Engineer: The target is a bacterial enoyl-CoA hydratase/isomerase family protein.

Target sequence: MIAAVHGHALGAGLQLTLGADIRIVSPDARLGVFEVLWGLIPDMTGTQLLPDLIGRDKAKELTFTGRIVTGREAVDIGLATRVADDPRAEALAMAREIAQRSPDAVRAAKRLLDLAGRADLATGFAAELAEIGRLISSPNQVEAVAARLEQREPRFVDP

Starting minibinder sequence: EILFIDEYGRVVLRFDGFDDDDPNSVGVLEFWDDDKPDRPTEVFLVYDPAAYHSPEARRQQRLAAKSWKKFLKKYQ

All structures and effects on binding here are computed predictions, not measurements.

Is changing binder Phe4 to Leu and Asp20 to Pro neutral for binding?

Analyst: No, it is predicted to help, and this variant becomes the current lead. On the binder's first strand, Leu4 keeps target Met1 and Ala3 but gives up Leu16, Thr17, Gly19 and Ala20. Loop residue 20 trades a hydrogen bond to target His8, contact with Leu10 and a salt bridge to Arg30 for packing against His8. These contacts don't explain the gain.

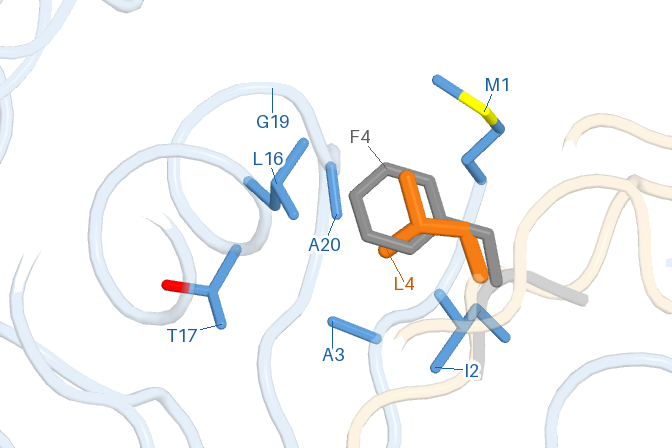
Binder Phe4 to Leu, with the old side chain gray, the new one orange and target residues, including Met1, Ala3 and Leu16, blue. Throughout, dashed lines are the polar contacts of just the one model drawn; the description keeps to bonds found in a majority of the models.

Engineer: Would binder Glu1 to Ser with Tyr75 to Thr make binding worse or better?

Analyst: Neither, in the prediction, so the lead stays. Ser1 adds a backbone hydrogen bond to target His8, while the shorter Thr75 in the binder's helix only grazes target Met1. The effects may cancel, or both may be small.

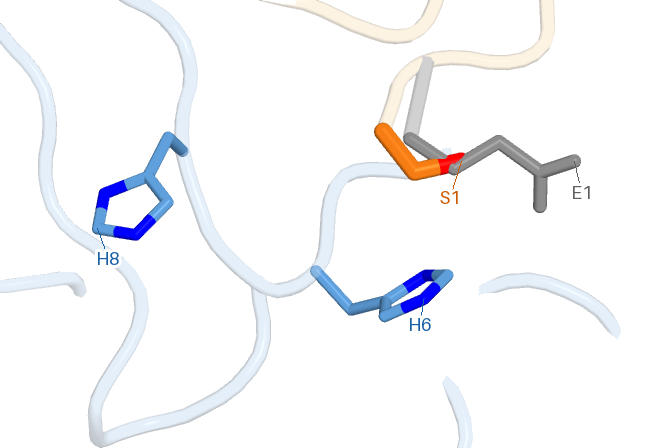
Binder Glu1 to Ser beside target His6 and His8.

Engineer: Binder Phe15 to Tyr, Gly17 to Pro and Gln61 to His: good idea or bad?

Analyst: Good: predicted affinity rises, and all three carry forward. Tyr15 keeps the strand's contacts with target Gly13 and Leu16, and loop residue Pro17 brushes target His8. In the helix, His61 retains the hydrogen bond to target Asp43 and adds packing against Asp43 and Met44. A polar ring may suit that spot, though its share isn't isolated.

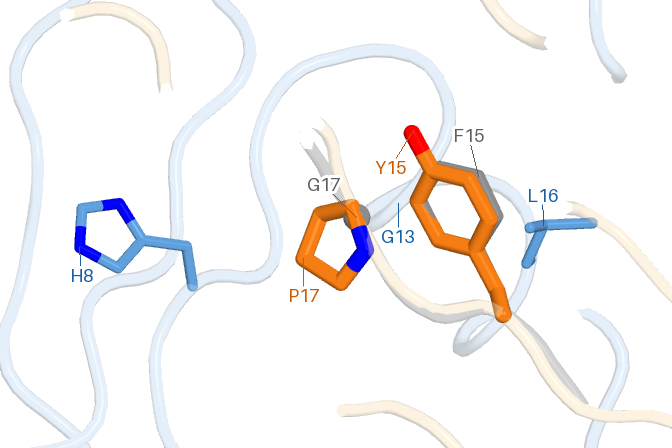
Binder Phe15 to Tyr and Gly17 to Pro near target His8, Gly13 and Leu16.

Engineer: My colleague expects binder Pro20 to Thr, Asp48 to Ile and Trp68 to Leu to weaken binding. Is that so?

Analyst: Yes, modelled binding falls. Thr20 makes only glancing contacts, and Ile48 settles against target Trp38. The likelier cost is in the binder's helix, where Leu68 loses target Gly19 and cannot supply tryptophan's hydrogen bonds to target Thr45 and the Met44 backbone.

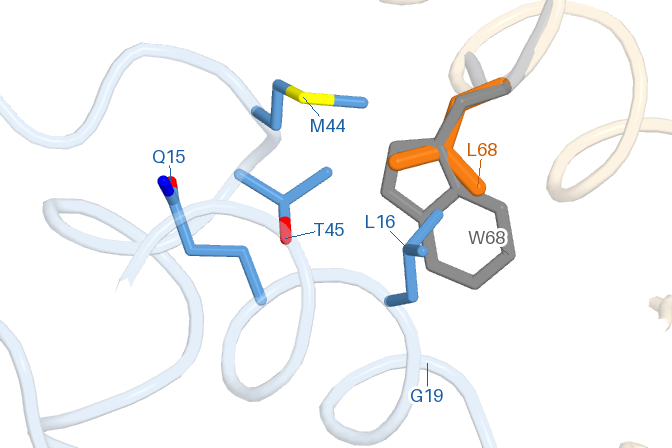
Binder Trp68 to Leu among target Leu16, Gly19, Met44 and Thr45.

Engineer: Is binder Leu4 to Lys, Asp6 to Phe and Tyr8 to Lys a neutral step?

Analyst: No, it is predicted to be very detrimental, with no reliable bound arrangement. In the current lead, Leu4 rests on target Met1 and Ala3, Asp6 skims target Ala95, and Tyr8 hydrogen-bonds to target Arg107 and Asp158. Putting a charge into Leu4's nonpolar site is one plausible cause.

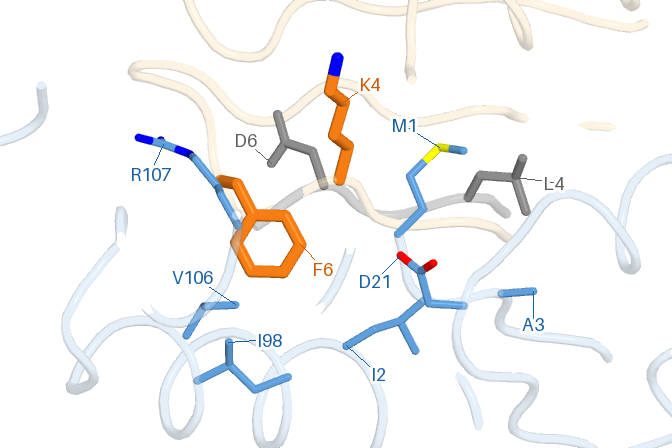
Binder Leu4 to Lys and Asp6 to Phe, laid onto the earlier design's pose near target Met1, Ala3 and Ile98.

Engineer: Would binder Leu4 to Phe, Pro49 to Trp and Ala50 to Lys bind better or worse?

Analyst: Worse, by prediction. Phe4 regains its broader contacts. In the binder's loop, Trp49 exchanges target Leu40 for Phe34, and both it and Lys50 stay on target Trp38. Larger side chains evidently guarantee nothing, but the contacts don't identify the cause.

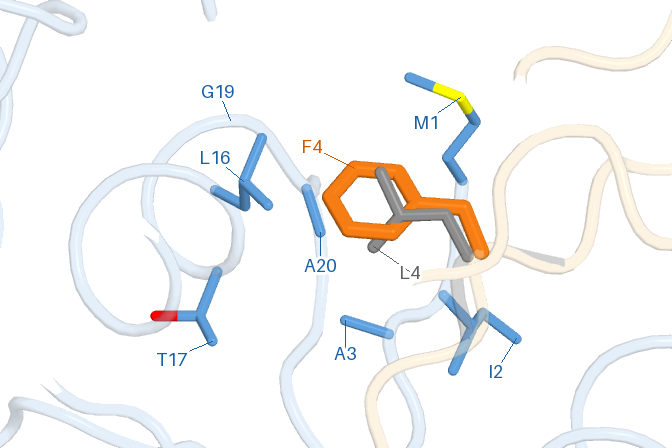
Binder Leu4 to Phe against target Met1, Ala3, Leu16 and Ala20.

Engineer: Good or bad for binding: binder Pro17 to Ser, His61 to Met and Tyr75 to Phe?

Analyst: Bad; computed binding drops. Ser17 gains a hydrogen bond to the target's His8 backbone, and Phe75 still covers target Met1. Met61, however, loses the hydrogen bond to target Asp43 and most of its packing, suggesting that this acidic site prefers a polar partner.

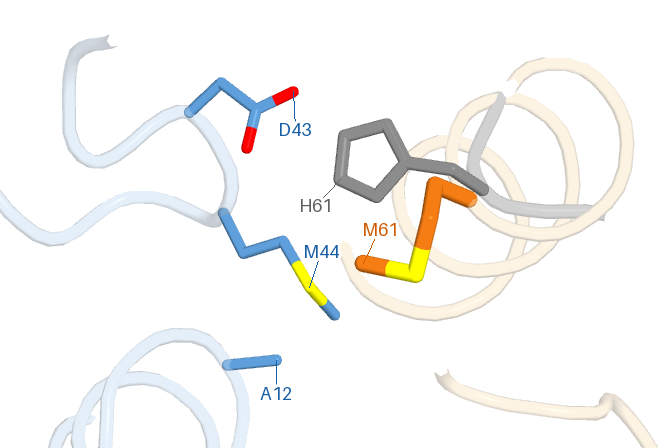
Binder His61 to Met near target Ala12, Asp43 and Met44.

Engineer: Is it true that binder Glu7 to Asp, Val12 to Trp and Trp68 to Ser would bind more poorly than the current lead?

Analyst: Yes, far more poorly in the prediction, which cannot place the binder with confidence. Serine is probably too small to replace Trp68, and the shorter Asp7 may miss the salt bridge to target Arg107. Trp12 could also crowd target Met1, which valine just reaches.

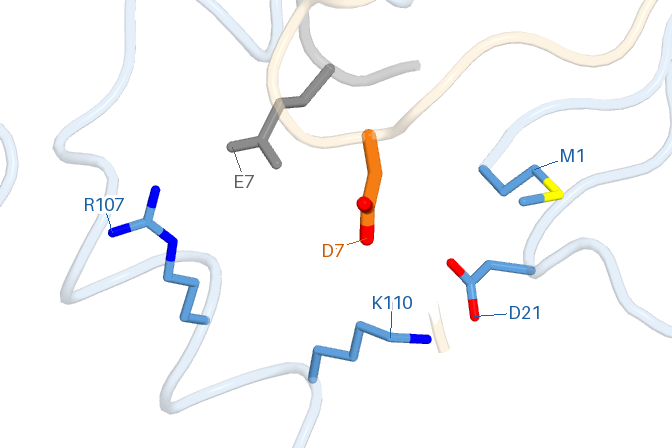
Binder Glu7 to Asp with target Asp21, Arg107 and Lys110.

Engineer: Are binder Phe44 to Tyr and Tyr52 to Phe neutral together?

Analyst: Yes, they are predicted neutral, and neither is kept. Strand residue 44 has no lasting target contact either way. Loop residue 52 leans on target Leu40 with or without its hydroxyl, so the ring seems sufficient.

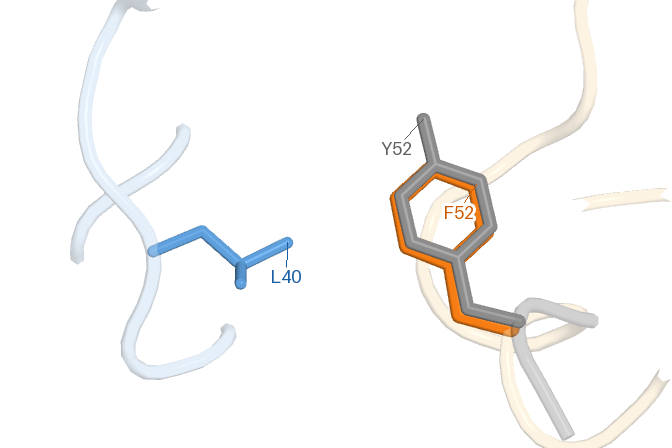
Binder Tyr52 to Phe beside target Leu40.

Engineer: Would binder Leu4 to Ala, Leu72 to Tyr and Gln76 to Trp help or hurt?

Analyst: They are predicted to hurt badly, leaving no dependable pose. Alanine may underfill the site on target Met1 and Ala3, while tyrosine may crowd Leu72's place against target Gly19 and Thr45. The binder's terminal Gln76 has only a faint contact with target Lys110 to lose.

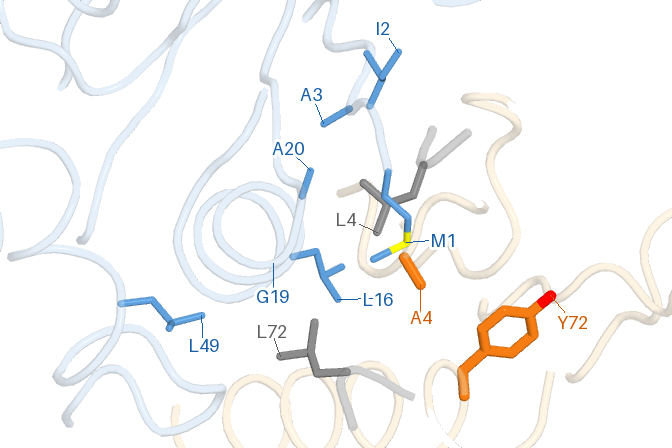
Binder Leu4 to Ala and Leu72 to Tyr, overlaid on the earlier design's pose near target Met1, Ala3 and Gly19.

Engineer: Binder Asp6 to Trp plus Ala65 to Lys: good idea or bad?

Analyst: Bad; predicted binding drops sharply. Both positions start at the fringe of the interface. Trp6 now meets target Met1, and Lys65 forms a salt bridge from the helix to target Asp43. But binder Ile2 loses target Val5, and binder Tyr15 loses target Gly13 and Leu16, so the added bulk may disturb the overall fit.

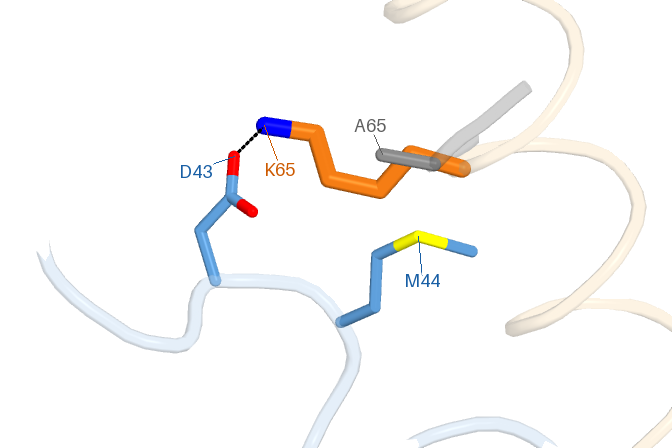
Binder Ala65 to Lys next to target Asp43 and Met44.

Engineer: My colleague suspects binder Leu13 to Ile, Leu29 to Phe and Pro49 to Asp would weaken binding. Do you agree?

Analyst: Yes, the predicted loss is large. On the binder's strands, Ile13 loses a faint contact with target Leu16, while Phe29 keeps Leu16 and adds target Met44. Asp49 leaves target Leu40, and binder Trp68 loses its bond to target Thr45. Charge on a nonpolar patch and crowding near Trp68 could both contribute.

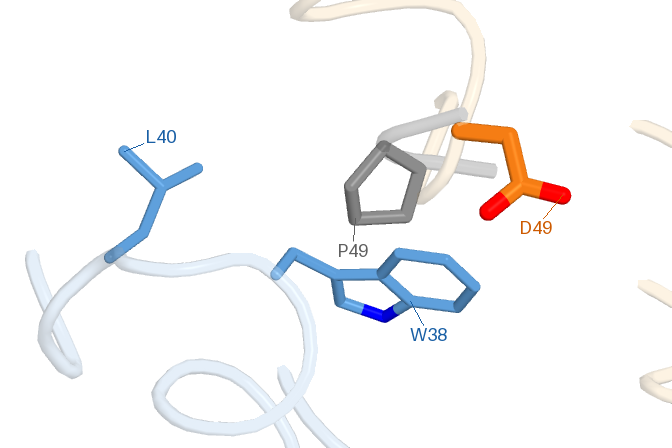
Binder Pro49 to Asp by target Trp38 and Leu40.

Engineer: Is binding indifferent to binder Pro49 to Arg, Leu72 to Phe and Gln76 to Glu?

Analyst: No, it is predicted to suffer. Arg49 gains salt bridges to target Glu35 and Asp43, and Glu76 stays peripheral. Yet Phe72 swaps target Thr45 for Leu49, and binder Tyr52 comes off target Leu40. The new charge pairs apparently don't repay the disturbed packing.

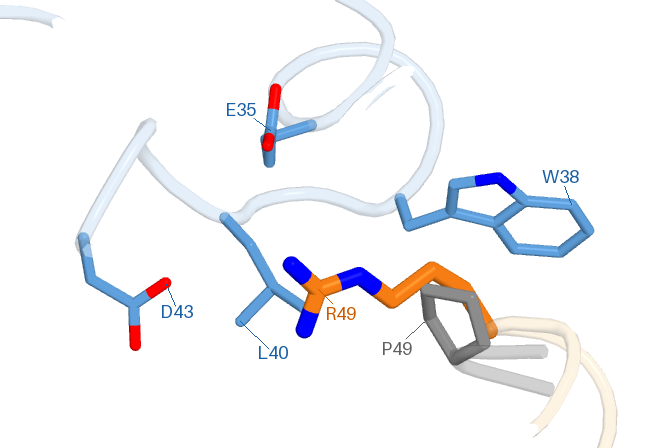
Binder Pro49 to Arg among target Glu35, Trp38, Leu40 and Asp43.

Engineer: Hypothetically, would binder Val12 to Leu, Val46 to Met and Asp48 to His bind worse or better?

Analyst: Better, as modelled, making this the current lead. Strand residue Leu12 and loop residue His48 turn glancing contacts into packing on target Met1 and Trp38 respectively. Met46 lightly touches target Ala12 and Met44, and binder Phe18 gains a backbone hydrogen bond to target His8. Modest enlargements may be filling gaps, though no single substitution can take credit.

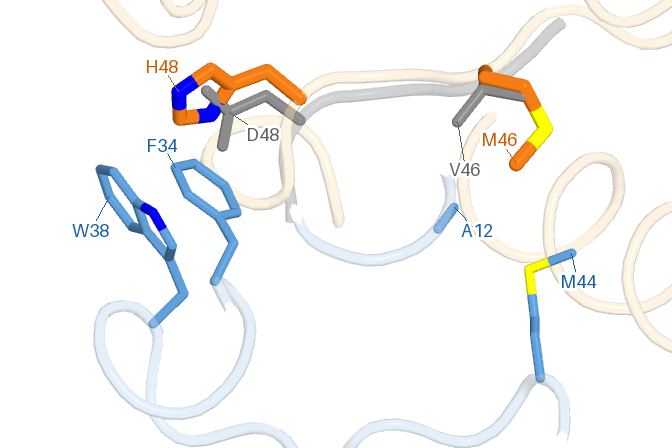
Binder Asp48 to His and Val46 to Met near target Ala12, Phe34, Trp38 and Met44.

Engineer: Binder Leu3 to Asp, Tyr15 to Thr and His48 to Tyr: a good move or a bad one?

Analyst: Bad, with much weaker predicted binding. Asp3 keeps its strand hydrogen bond to target Ala4 but replaces packing on target Arg88 with a salt bridge. Thr15 loses target Gly13, while Tyr48 adds target Phe34. Lost nonpolar coverage along the binder's strands probably outweighs the gains.

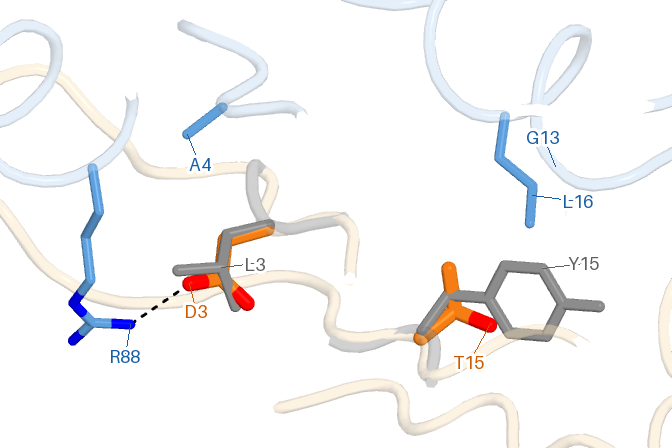
Binder Leu3 to Asp and Tyr15 to Thr with target Ala4, Gly13, Leu16 and Arg88.

Engineer: Is my colleague right to expect poorer binding from binder Ile2 to Asn and Asp21 to Glu?

Analyst: Yes, the prediction agrees. Ile2 nestles among target Val5, Ala9, Gly13 and Thr17. Asn2 keeps only Val5 of these, hydrogen-bonding instead to the target backbone at His6 and His8. Glu21 brings a previously unengaged loop position into a salt bridge with target Arg30, apparently too little to offset the lost packing.

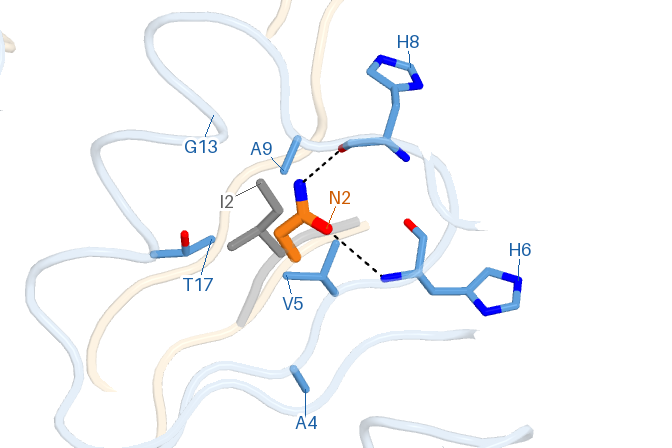
Binder Ile2 to Asn among target Val5, His6, His8, Ala9 and Thr17.

Engineer: Are binder Leu3 to Arg, Tyr52 to Phe and Phe71 to Val neutral as a set?

Analyst: No, they are computed to be detrimental. Arg3 puts positive charge beside target Arg88, and helix residue Val71 no longer reaches target Met1. Phe52 keeps target Leu40 and is tolerated in an earlier step, so the other two are likelier causes.

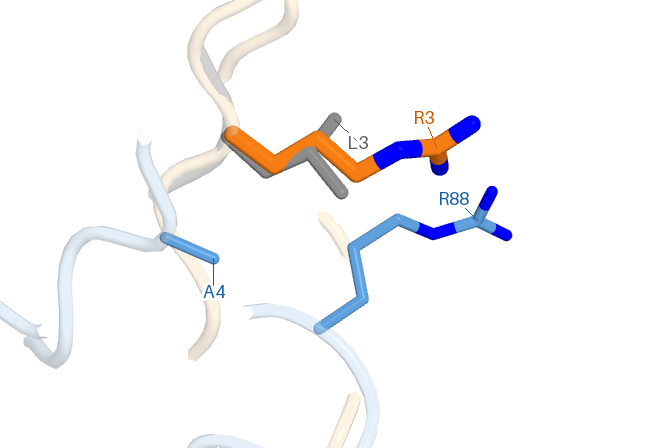
Binder Leu3 to Arg beside target Ala4 and Arg88.

Engineer: Would binder Ile2 to Val, Tyr8 to Asn and His48 to Asn strengthen or weaken binding?

Analyst: Neither; predicted binding is comparable, and the lead stays. Val2 loses target Ala9 but preserves the rest of its packing. Asn8 gives up the hydrogen bonds to target Arg107 and Asp158, and Asn48 only grazes target Trp38, so those interactions appear dispensable here.

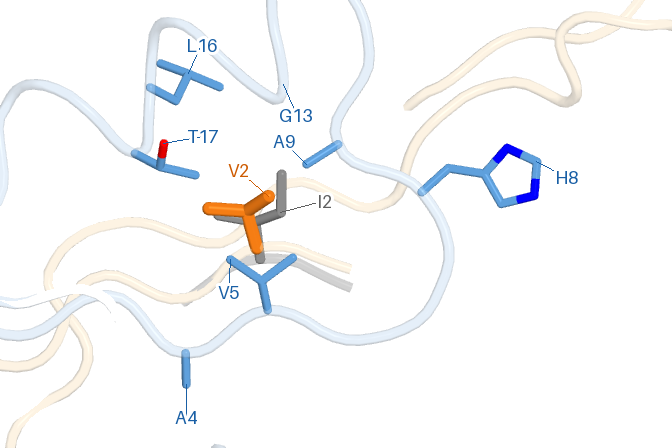
Binder Ile2 to Val near target Val5, Ala9, Gly13 and Thr17.

Engineer: Which design ranks highest overall?

Analyst: The current lead, predicted to bind far better than the start, with a confidently modelled interface. It carries Leu4, Leu12, Tyr15, Pro17, Pro20, Met46, His48 and His61.

Its sequence: EILLIDEYGRVLLRYDPFDPDDPNSVGVLEFWDDDKPDRPTEVFLMYHPAAYHSPEARRQHRLAAKSWKKFLKKYQ

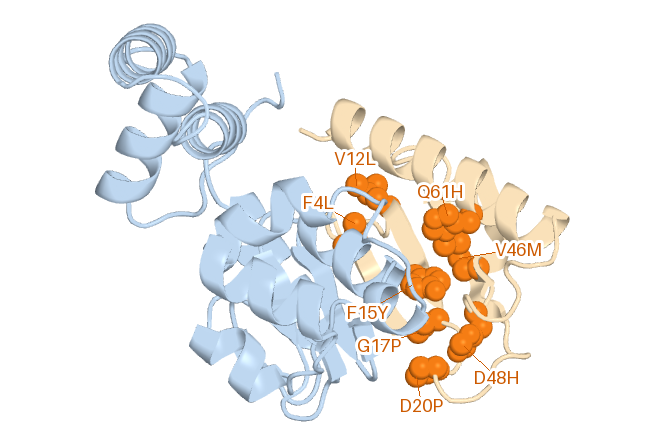
The whole final complex, with the target pale blue, the binder pale orange and side chains that differ from the start as orange spheres.

Engineer: What does this target want from a binder?

Analyst: The predictions favor a first strand that pairs with the target backbone at Ile2, Ala4 and His6 and carries medium-sized nonpolar side chains: Ile or Val at binder position 2, and Leu at 3 and 4. Nearby, binder Leu12 and Phe71 cover target Met1, and an aromatic residue at 15 lies over target Gly13 and Leu16.

In the binder's helix, they favor rings that both pack and hydrogen-bond, with His61 at target Asp43 and Trp68 at target Met44 and Thr45. Binder Pro49 and a ring at 52 suit the nonpolar patch around target Trp38 and Leu40.

Because the substitutions come in groups, each preference is an inference. The pattern argues against charge at binder positions 3, 4 and 49, shrinking Trp68, and adding bulk at 6, 65 or 72. Above all, it argues against giving up established packing for a new salt bridge.